A tyrosine in a loop near the start of the target chain marked the site, alongside a neighboring proline–valine loop and a helix bearing basic residues. The target was a NADAR domain-containing protein from the Terrabacteria group, and the binder was a 90-residue minibinder. Nothing was measured: structures and outcomes alike came from computational prediction.

Target sequence: MTIYFYIAQENPYGCFSNFAYYGFELDGKWWSTSEHYYQTQKFITTEPDWALRISRAKTPTEAAKMGRDRSHLLRSDWEEVKDAIMTKAVLKKFQTHKQLSDILLATGDELIVENSPVDYYWGCGRDGTGKNRLGEILMNVRAILLKDESKKQELK

Starting binder: GLFDIFAEETIKYLPTLPKTTSLEEIAEEFPQIIGQHMAEVEGFTDKDVLDLIRRVIRKAKKSDDVNIKKLLIVAENEEKKVEKKIKKEQ

The predicted pose of the binder on its target:
């Protein structure tokens, strides 16, 4: 059965949203959400002061708004690196919180889909034709976590 | 439209919550949900936020669900806050 998620407040899969408040340490810094990390990385090389302000945004909504502000210069390699950046953030988020890893592993091998009506890259879009790259990243993170759990059982 | 979809998504989880869910809990979550929808809209303004809240209010008024009725109270309060913010900036 396909697993759909969208708003962070939905149970049990809303926590898969980049807007869910599950913080983590990455690159020597604490991040309130994976959205903060993702949006900050757009500017880390080109506009480090703007990147810093994004990282300190009070909400993931403000981080996203700042990250989409076209008056600021994106790093030139953004389209090449954005999937790897999202993967790093999502992996660390789920490694940091046992309750999240338990929820994700409990999905077994089911297809995971971000049911965004607008986002055709990270989500499935309104008509379900989107690339669902966030769902794909979540399923890849699920596989990594399952492998790590198996290694822990072998050592014990 | 898009904002009607957002309004529907804003309210559809509420009937799955315990009937004892507090007004304060709903009030804490409502601005975050609105913000998540608005983050999908490039260049969104406070007028866009107000438009979405008003659509949520209209949909909430059609329901007899106890948690959606609590959301209605929260949404009407948030509407007033956003209206005041828009007037201050004029």
């Amino acid at each position: 059965m396909t697993i759909y998620f969208y708003i962070a407040q939905e149970n049990p899969y809303g926590c898969f949203s980049n807007f869910a408040y599950y913080g983590f340490e990455l690159d020597g810094k604490w991040w309130s959400t994976s959205e903060h990390y993702y949006q900050t990385q757009k500017f880390i090389t080109t506009e480090p002061d703007w990147a810093l302000r994004i990282s300190r945004a009070k909400t993931p909504t403000e981080a996203a708004k700042m990250g989409r502000d076209r008056s600021h210069l994106l790093r030139s390699d953004w389209e090449e690196v954005k999937d790897a950046i999202m993967t790093k953030a999502v992996l660390k988020k789920f490694q940091t919180h046992k309750q999240l890893s338990d929820i994700l592993l409990a999905t077994g091998d089911e297809l995971i889909v971000e049911n965004s009506p607008v986002d055709y890259y990270w989500g499935c879009g309104r008509d379900g034709t989107g690339k669902n790259r966030l769902g794909e990243i979540l399923m890849n993170v699920r596989a990594i976590l399952l492998k790590d759990e198996s290694k822990k059982q072998e050592l014990k | 439209g898009l904002f009607d979809i957002f309004a529907e998504e804003t309210i559809k989880y509420l009937p799955t919550l315990p009937k004892t869910t507090s007004l304060e809990e709903i009030a804490e979550e409502f601005p975050q949900i609105i913000g998540q929808h608005m983050a999908e809209v490039e260049g969104f303004t406070d007028k866009d936020v107000l438009d979405l809240i008003r659509r949520v209010i209209r949909k909430a008024k059609k329901s007899d669900d106890v948690n959606i009725k609590k959301l209605l109270i929260v949404a009407e309060n948030e509407e007033k806050k956003v209206e005041k913010k828009i007037k201050k900036e004029q």

The binder met the target with its first two helices and the loop after them. Each candidate was built on the best design so far and compared with it.

The first candidate changed valine 41 to tyrosine, at a loop position that only grazed target Arg68. Predicted affinity went down. The ring merely brushed target Val118, while binder Gln36 lost its hydrogen bond to target Ser17 and the loop lost some packing. The added bulk probably disturbed its neighbors.

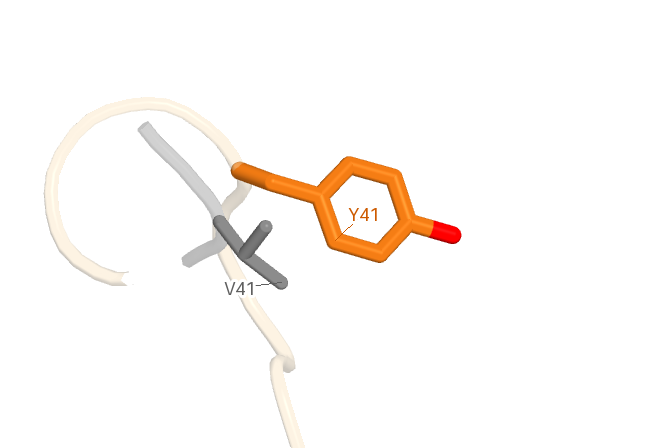
Valine 41 to tyrosine, with the old side chain gray and the new one orange; target residues, blue in close-ups, were too distant to draw here. These views use one predicted model apiece and draw its polar contacts as dashes; the description keeps to bonds found in a majority of the models.

Next came glutamate 40 to tyrosine, in helix 2, where the glutamate lay against target Val118 and near the like charge of Asp119. The binder appeared to bind less tightly in the model. Although the ring packed against target Tyr6, Val118 and Asp119, those contacts did not explain the decline.

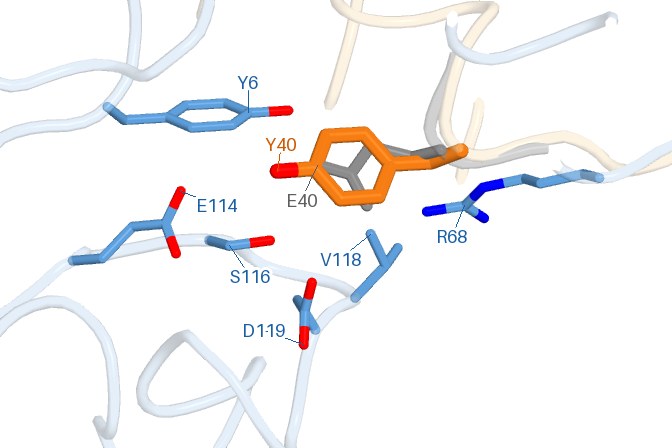
Glutamate 40 to tyrosine, with target Tyr6, Val118 and Asp119.

Tyrosine 13 to phenylalanine altered a helix 1 ring resting on target Ile7 and Gln9. Modelled binding rose, and the substitution was kept. Phe13 retained both contacts and reached target Glu10, suggesting that this patch preferred a nonpolar side chain with no hydroxyl to accommodate.

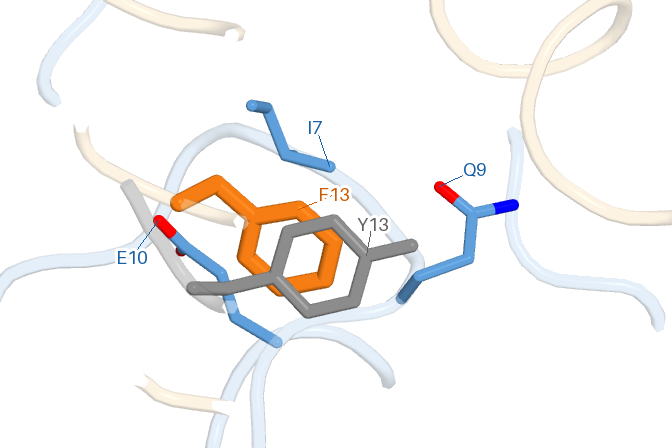
Tyrosine 13 to phenylalanine, with target Ile7, Gln9 and Glu10.

One candidate combined phenylalanine 6 to tyrosine with glutamine 36 to isoleucine. Binder Phe6 had covered target Pro117 and Val118, while Gln36 had hydrogen-bonded to target Ser17 and the backbone of Tyr6 and Ala8. Predicted affinity fell sharply, and the binder could not be placed reliably. Isoleucine cannot supply those hydrogen bonds, a plausible cause, but either substitution could have contributed.

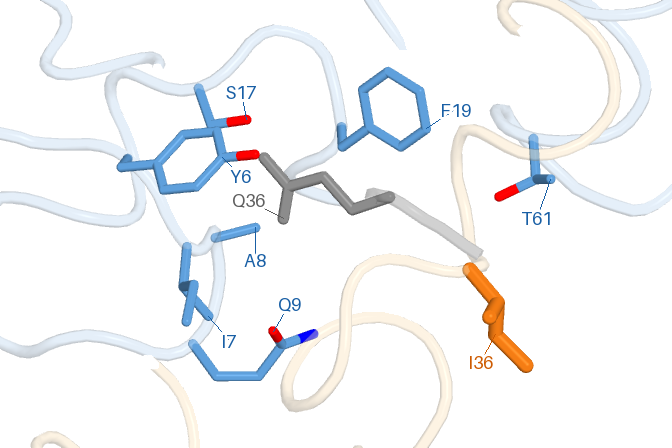
Glutamine 36 to isoleucine, overlaid on the earlier design's pose, with target Tyr6, Ala8, Ser17 and Phe19.

Glutamate 9 to glutamine neutralized a helix 1 residue that lightly touched target Tyr6 and Ile7. The binder was predicted to bind about as tightly, and the glutamate stayed. The glutamine packed against target Tyr6, but binder His37 lost its hydrogen bond to that residue, perhaps an even trade.

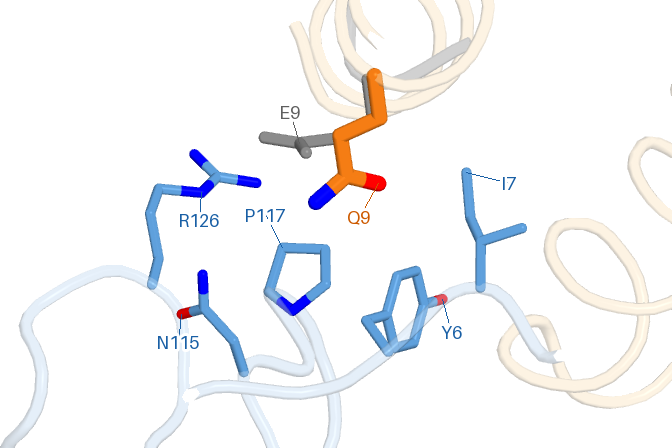
Glutamate 9 to glutamine, with target Tyr6, Ile7 and Pro117.

Phenylalanine 13 to isoleucine replaced the ring lying on target Ile7, Gln9 and Glu10. Modelled binding held steady, so Phe13 remained. Isoleucine still reached target Ile7 and Glu10, which suggested that nonpolar character mattered more here than aromaticity.

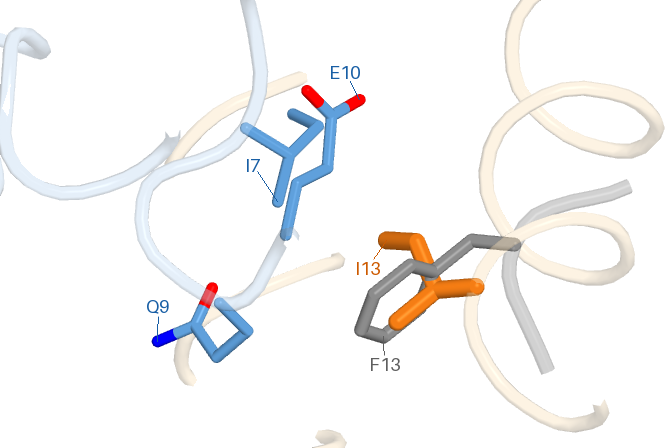
Phenylalanine 13 to isoleucine, with target Ile7, Gln9 and Glu10.

Glutamine 36 to asparagine shortened the side chain bonded to target Ser17 and the backbone of Tyr6 and Ala8. Predicted affinity dropped steeply. Asn36 kept only its packing against target Phe19. With one methylene fewer, the same amide apparently could not reach its partners, and backbone partners have little freedom to move toward it.

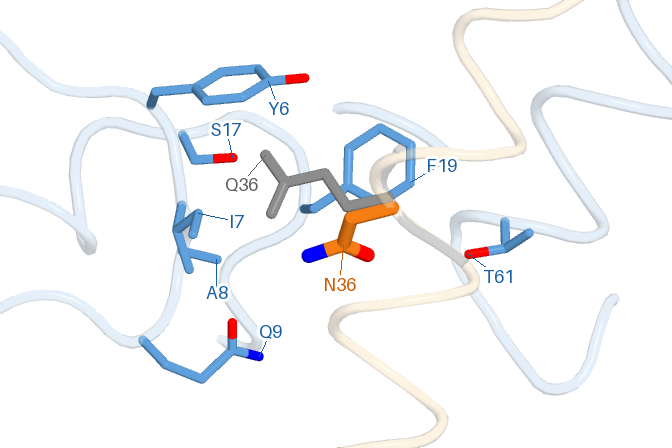
Glutamine 36 to asparagine, with target Tyr6, Ala8, Ser17 and Phe19.

Alanine 39 to glycine came with asparagine 77 to isoleucine. Ala39 had touched target Phe19 and bonded through its backbone to Arg68; Asn77, in binder helix 4, had no lasting target contact. The modelled binder appeared to bind just as tightly, and neither substitution was kept. Gly39 lost the packing but preserved the bond, which needs no side chain, and Ile77 did not engage the target.

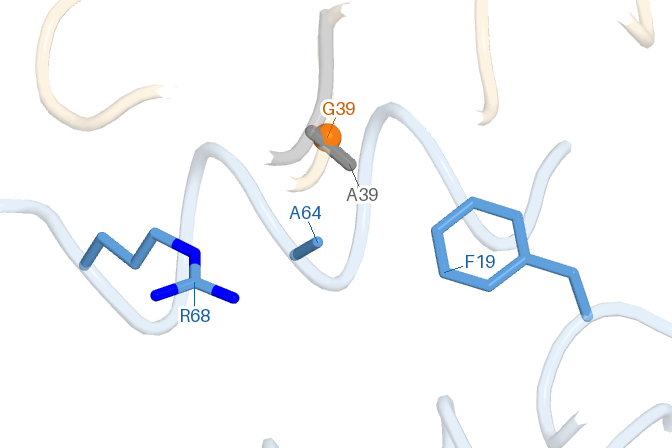
Alanine 39 to glycine, with target Phe19, Ala64 and Arg68.

Glutamate 40 to histidine replaced an acid that now hydrogen-bonded to target Ser116, beside Val118 and Asp119. Computed binding stayed level, and the glutamate remained. Histidine kept the Val118 contact without the bond, so relief from charge repulsion may have offset the loss.

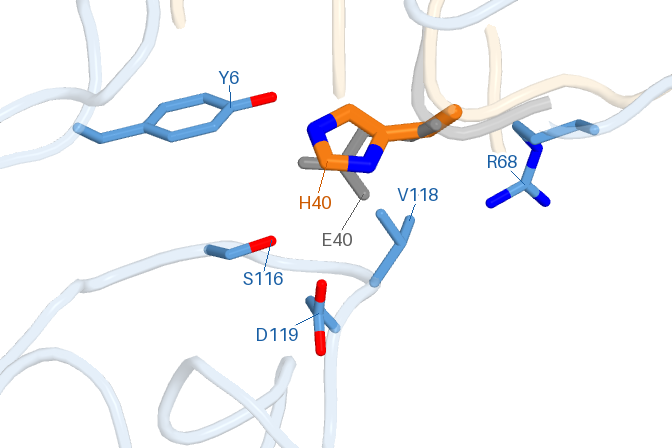
Glutamate 40 to histidine, with target Ser116, Val118 and Asp119.

Phenylalanine 6 to isoleucine exchanged the helix 1 ring over target Pro117 and Val118 for a branched chain. Predicted affinity went far down. Ile6 only skimmed Pro117, and binder helix 2 lost hydrogen bonds to target Gln9 and Thr61. Aromatic faces stack well on proline, and this one probably helped seat the whole binder.

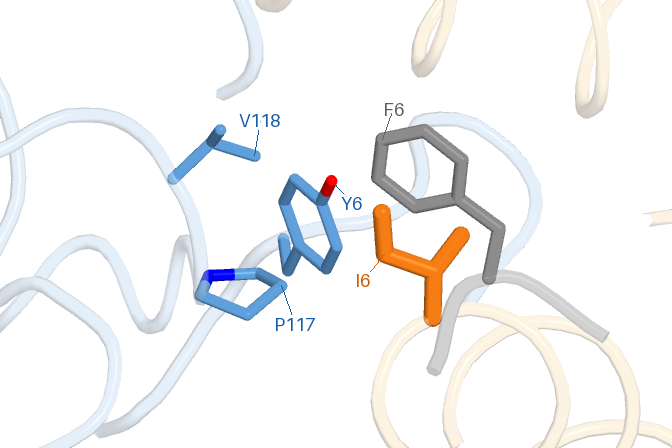
Phenylalanine 6 to isoleucine, with target Tyr6, Pro117 and Val118.

Isoleucine 33 to lysine changed a helix 2 residue set against target Ile7. The binder was predicted to bind less tightly. Lysine touched target Ile7 and Gln9, but Gln9 lost its packing with binder Phe13 and its hydrogen bond to binder Glu29. A long, charged side chain likely fitted poorly into this nonpolar contact.

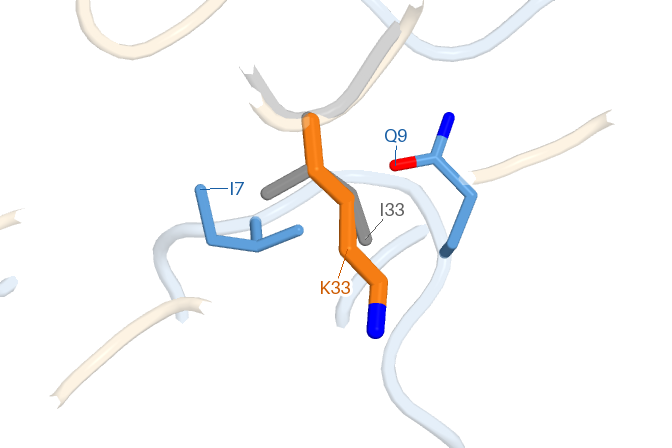
Isoleucine 33 to lysine, with target Ile7 and Gln9.

Phenylalanine 44 to arginine replaced the loop residue lying across target Thr61 and Lys65, with a backbone bond to the latter. Modelled binding dropped heavily. Arg44 found no stable contact, and hydrogen bonds to target Gln9, Ser17 and Thr61 disappeared elsewhere. The substitution presumably removed a hydrophobic anchor while bringing positive charge toward an already basic helix.

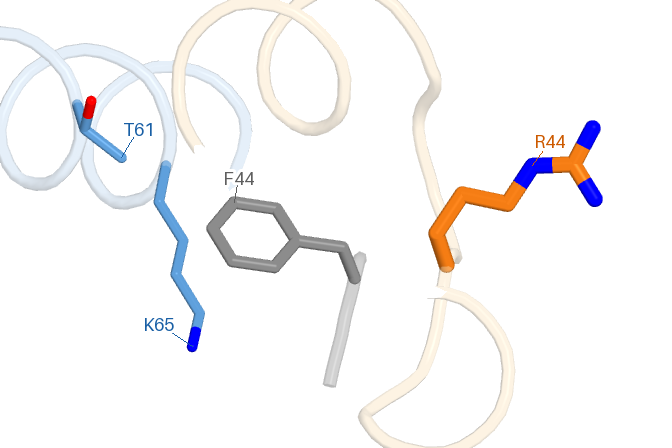
Phenylalanine 44 to arginine, with target Thr61 and Lys65.

Glutamate 9 to phenylalanine was paired with glycine 35 to glutamine. Glu9 had grazed target Tyr6 and Ile7, and the Gly35 backbone had bonded to target Thr61. Predicted affinity was much lower. Phe9 packed against target Tyr6 and Pro117, and Gln35 kept its bond and added packing on Thr61, but binder Phe44 lost its backbone bond to target Lys65. Crowding at position 35 was one possible cause, though neither substitution was tested alone.

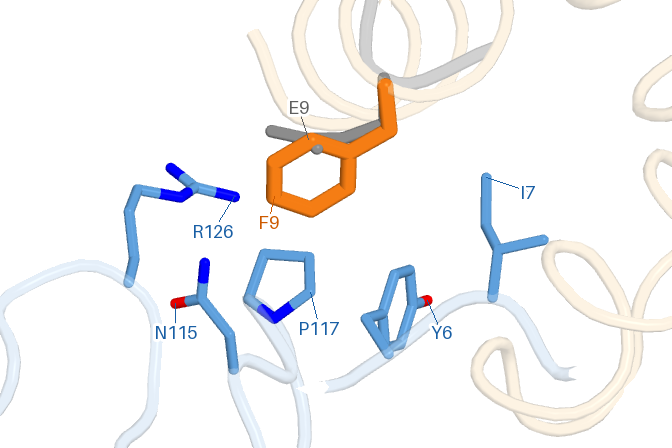
Glutamate 9 to phenylalanine, with target Tyr6, Ile7 and Pro117.

Glutamate 9 to arginine revisited the same light contact with target Tyr6 and Ile7. The binder appeared to bind more tightly in the model, and this became the best design so far. Arg9 lay along target Tyr6 and Pro117 and hydrogen-bonded to the backbone of Asn115. Its advantage over glutamine probably lay in carrying a donor far enough to reach that carbonyl.

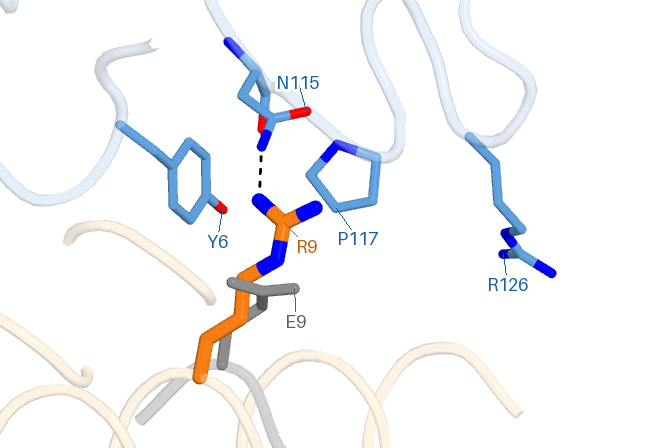
Glutamate 9 to arginine, with target Tyr6, Asn115 and Pro117.

Alanine 39 to glutamate enlarged a residue that by now touched target Phe19 and Thr61 and bonded to Arg68. Computed binding fell a long way. Glu39 kept the backbone bond and met target Phe19 and Ala64, but hydrogen bonds to target Gln9, Ser17 and Thr61 were lost. Since glycine had been tolerated, a larger, charged group probably pushed helix 2 out of position.

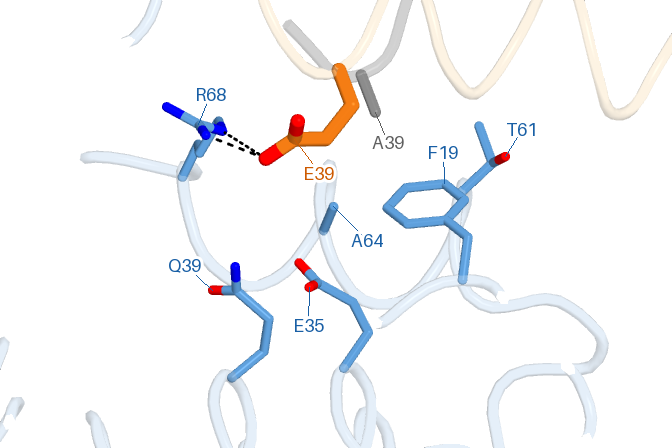
Alanine 39 to glutamate, with target Phe19, Thr61, Ala64 and Arg68.

Leucine 2 to glutamate put an acid where helix 1 rested on target Pro117 and Val118. Predicted affinity stayed about the same, and leucine was retained. Glu2 kept the Val118 contact and formed a salt bridge with target Arg126, which may have compensated for the lost proline packing.

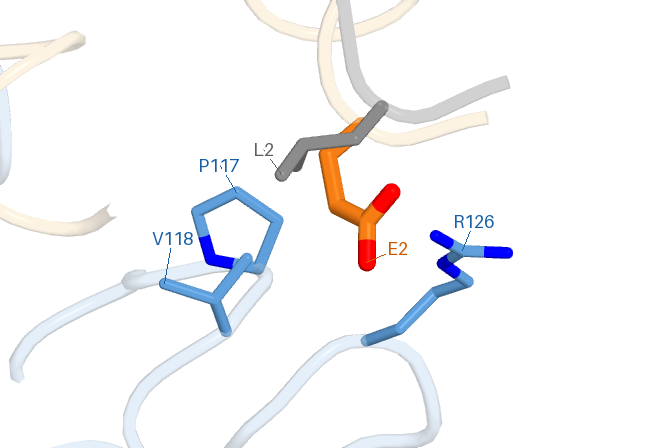
Leucine 2 to glutamate, with target Pro117, Val118 and Arg126.

Glutamate 29 to isoleucine came with glutamate 40 to leucine. Glu29 had hydrogen-bonded to target Gln9, and Glu40 to target Tyr6 and Ser116. The binder was predicted to bind more tightly, and both substitutions were carried forward. Ile29 packed against target Gln9, and Leu40 against target Tyr6, Pro117 and Val118. Nonpolar packing may have outweighed bonds that required partly desolvating the acids, but neither substitution could be credited separately.

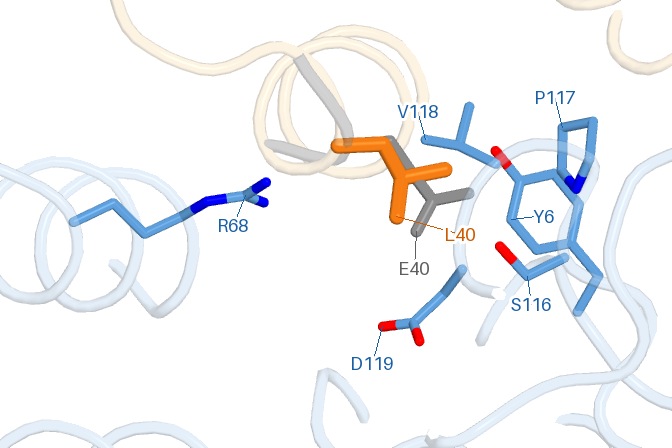
Glutamate 40 to leucine, with target Tyr6, Pro117 and Val118.

Glutamine 32 to asparagine was combined with histidine 37 to methionine. Gln32 had hydrogen-bonded to target Gln9, and His37 to target Tyr6 while packing against it and Ile7. Modelled binding dropped sharply. Both bonds vanished: Asn32 only brushed target Gln9 and Tyr21, Met37 kept just Ile7, and binder Arg9 came off target Tyr6. The lost polar contacts were the likely cause, in unknown shares.

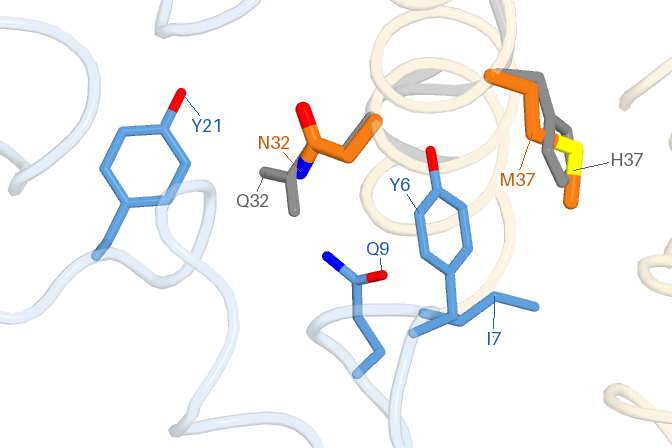
Histidine 37 to methionine and glutamine 32 to asparagine, with target Tyr6, Ile7, Gln9 and Tyr21.

The best design overall carried glutamate 9 to arginine, tyrosine 13 to phenylalanine, glutamate 29 to isoleucine and glutamate 40 to leucine. Its predicted binding was far better than that of the starting design, and its interface was modelled with confidence.

Final binder: GLFDIFAERTIKFLPTLPKTTSLEEIAEIFPQIIGQHMALVEGFTDKDVLDLIRRVIRKAKKSDDVNIKKLLIVAENEEKKVEKKIKKEQ

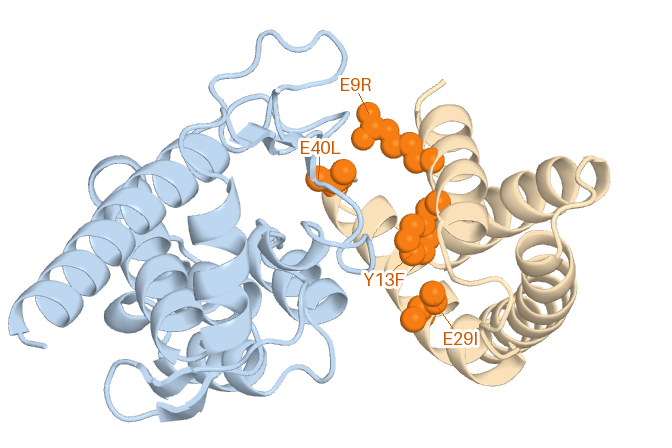
The final complex, with the target pale blue, the binder pale orange and the side chains that differ from the start as orange spheres.

Taken together, the predictions favored a precisely placed polar center flanked by nonpolar packing. At the center, binder position 36 called for glutamine, long enough to reach target Ser17 and the backbone of Tyr6 and Ala8, supported by binder Gln32 and His37, which were tested only together. On the flanks, they favored phenylalanine at binder position 6 over target Pro117 and at 44 against target Thr61 and Lys65, nonpolar residues at 13 and 33 around target Ile7, and arginine at 9 reaching the backbone of target Asn115. Binder Ile29 and Leu40 were favored as a pair, position 39 was best kept small, and position 2 accepted either leucine or glutamate.

The predictions argued against shortening binder Gln36, giving up the rings at 6 or 44, introducing charge at 33, 39 or 44, and placing tyrosine at 40 or 41. New contacts seldom improved predicted binding when they came at the expense of hydrogen bonds elsewhere in the interface.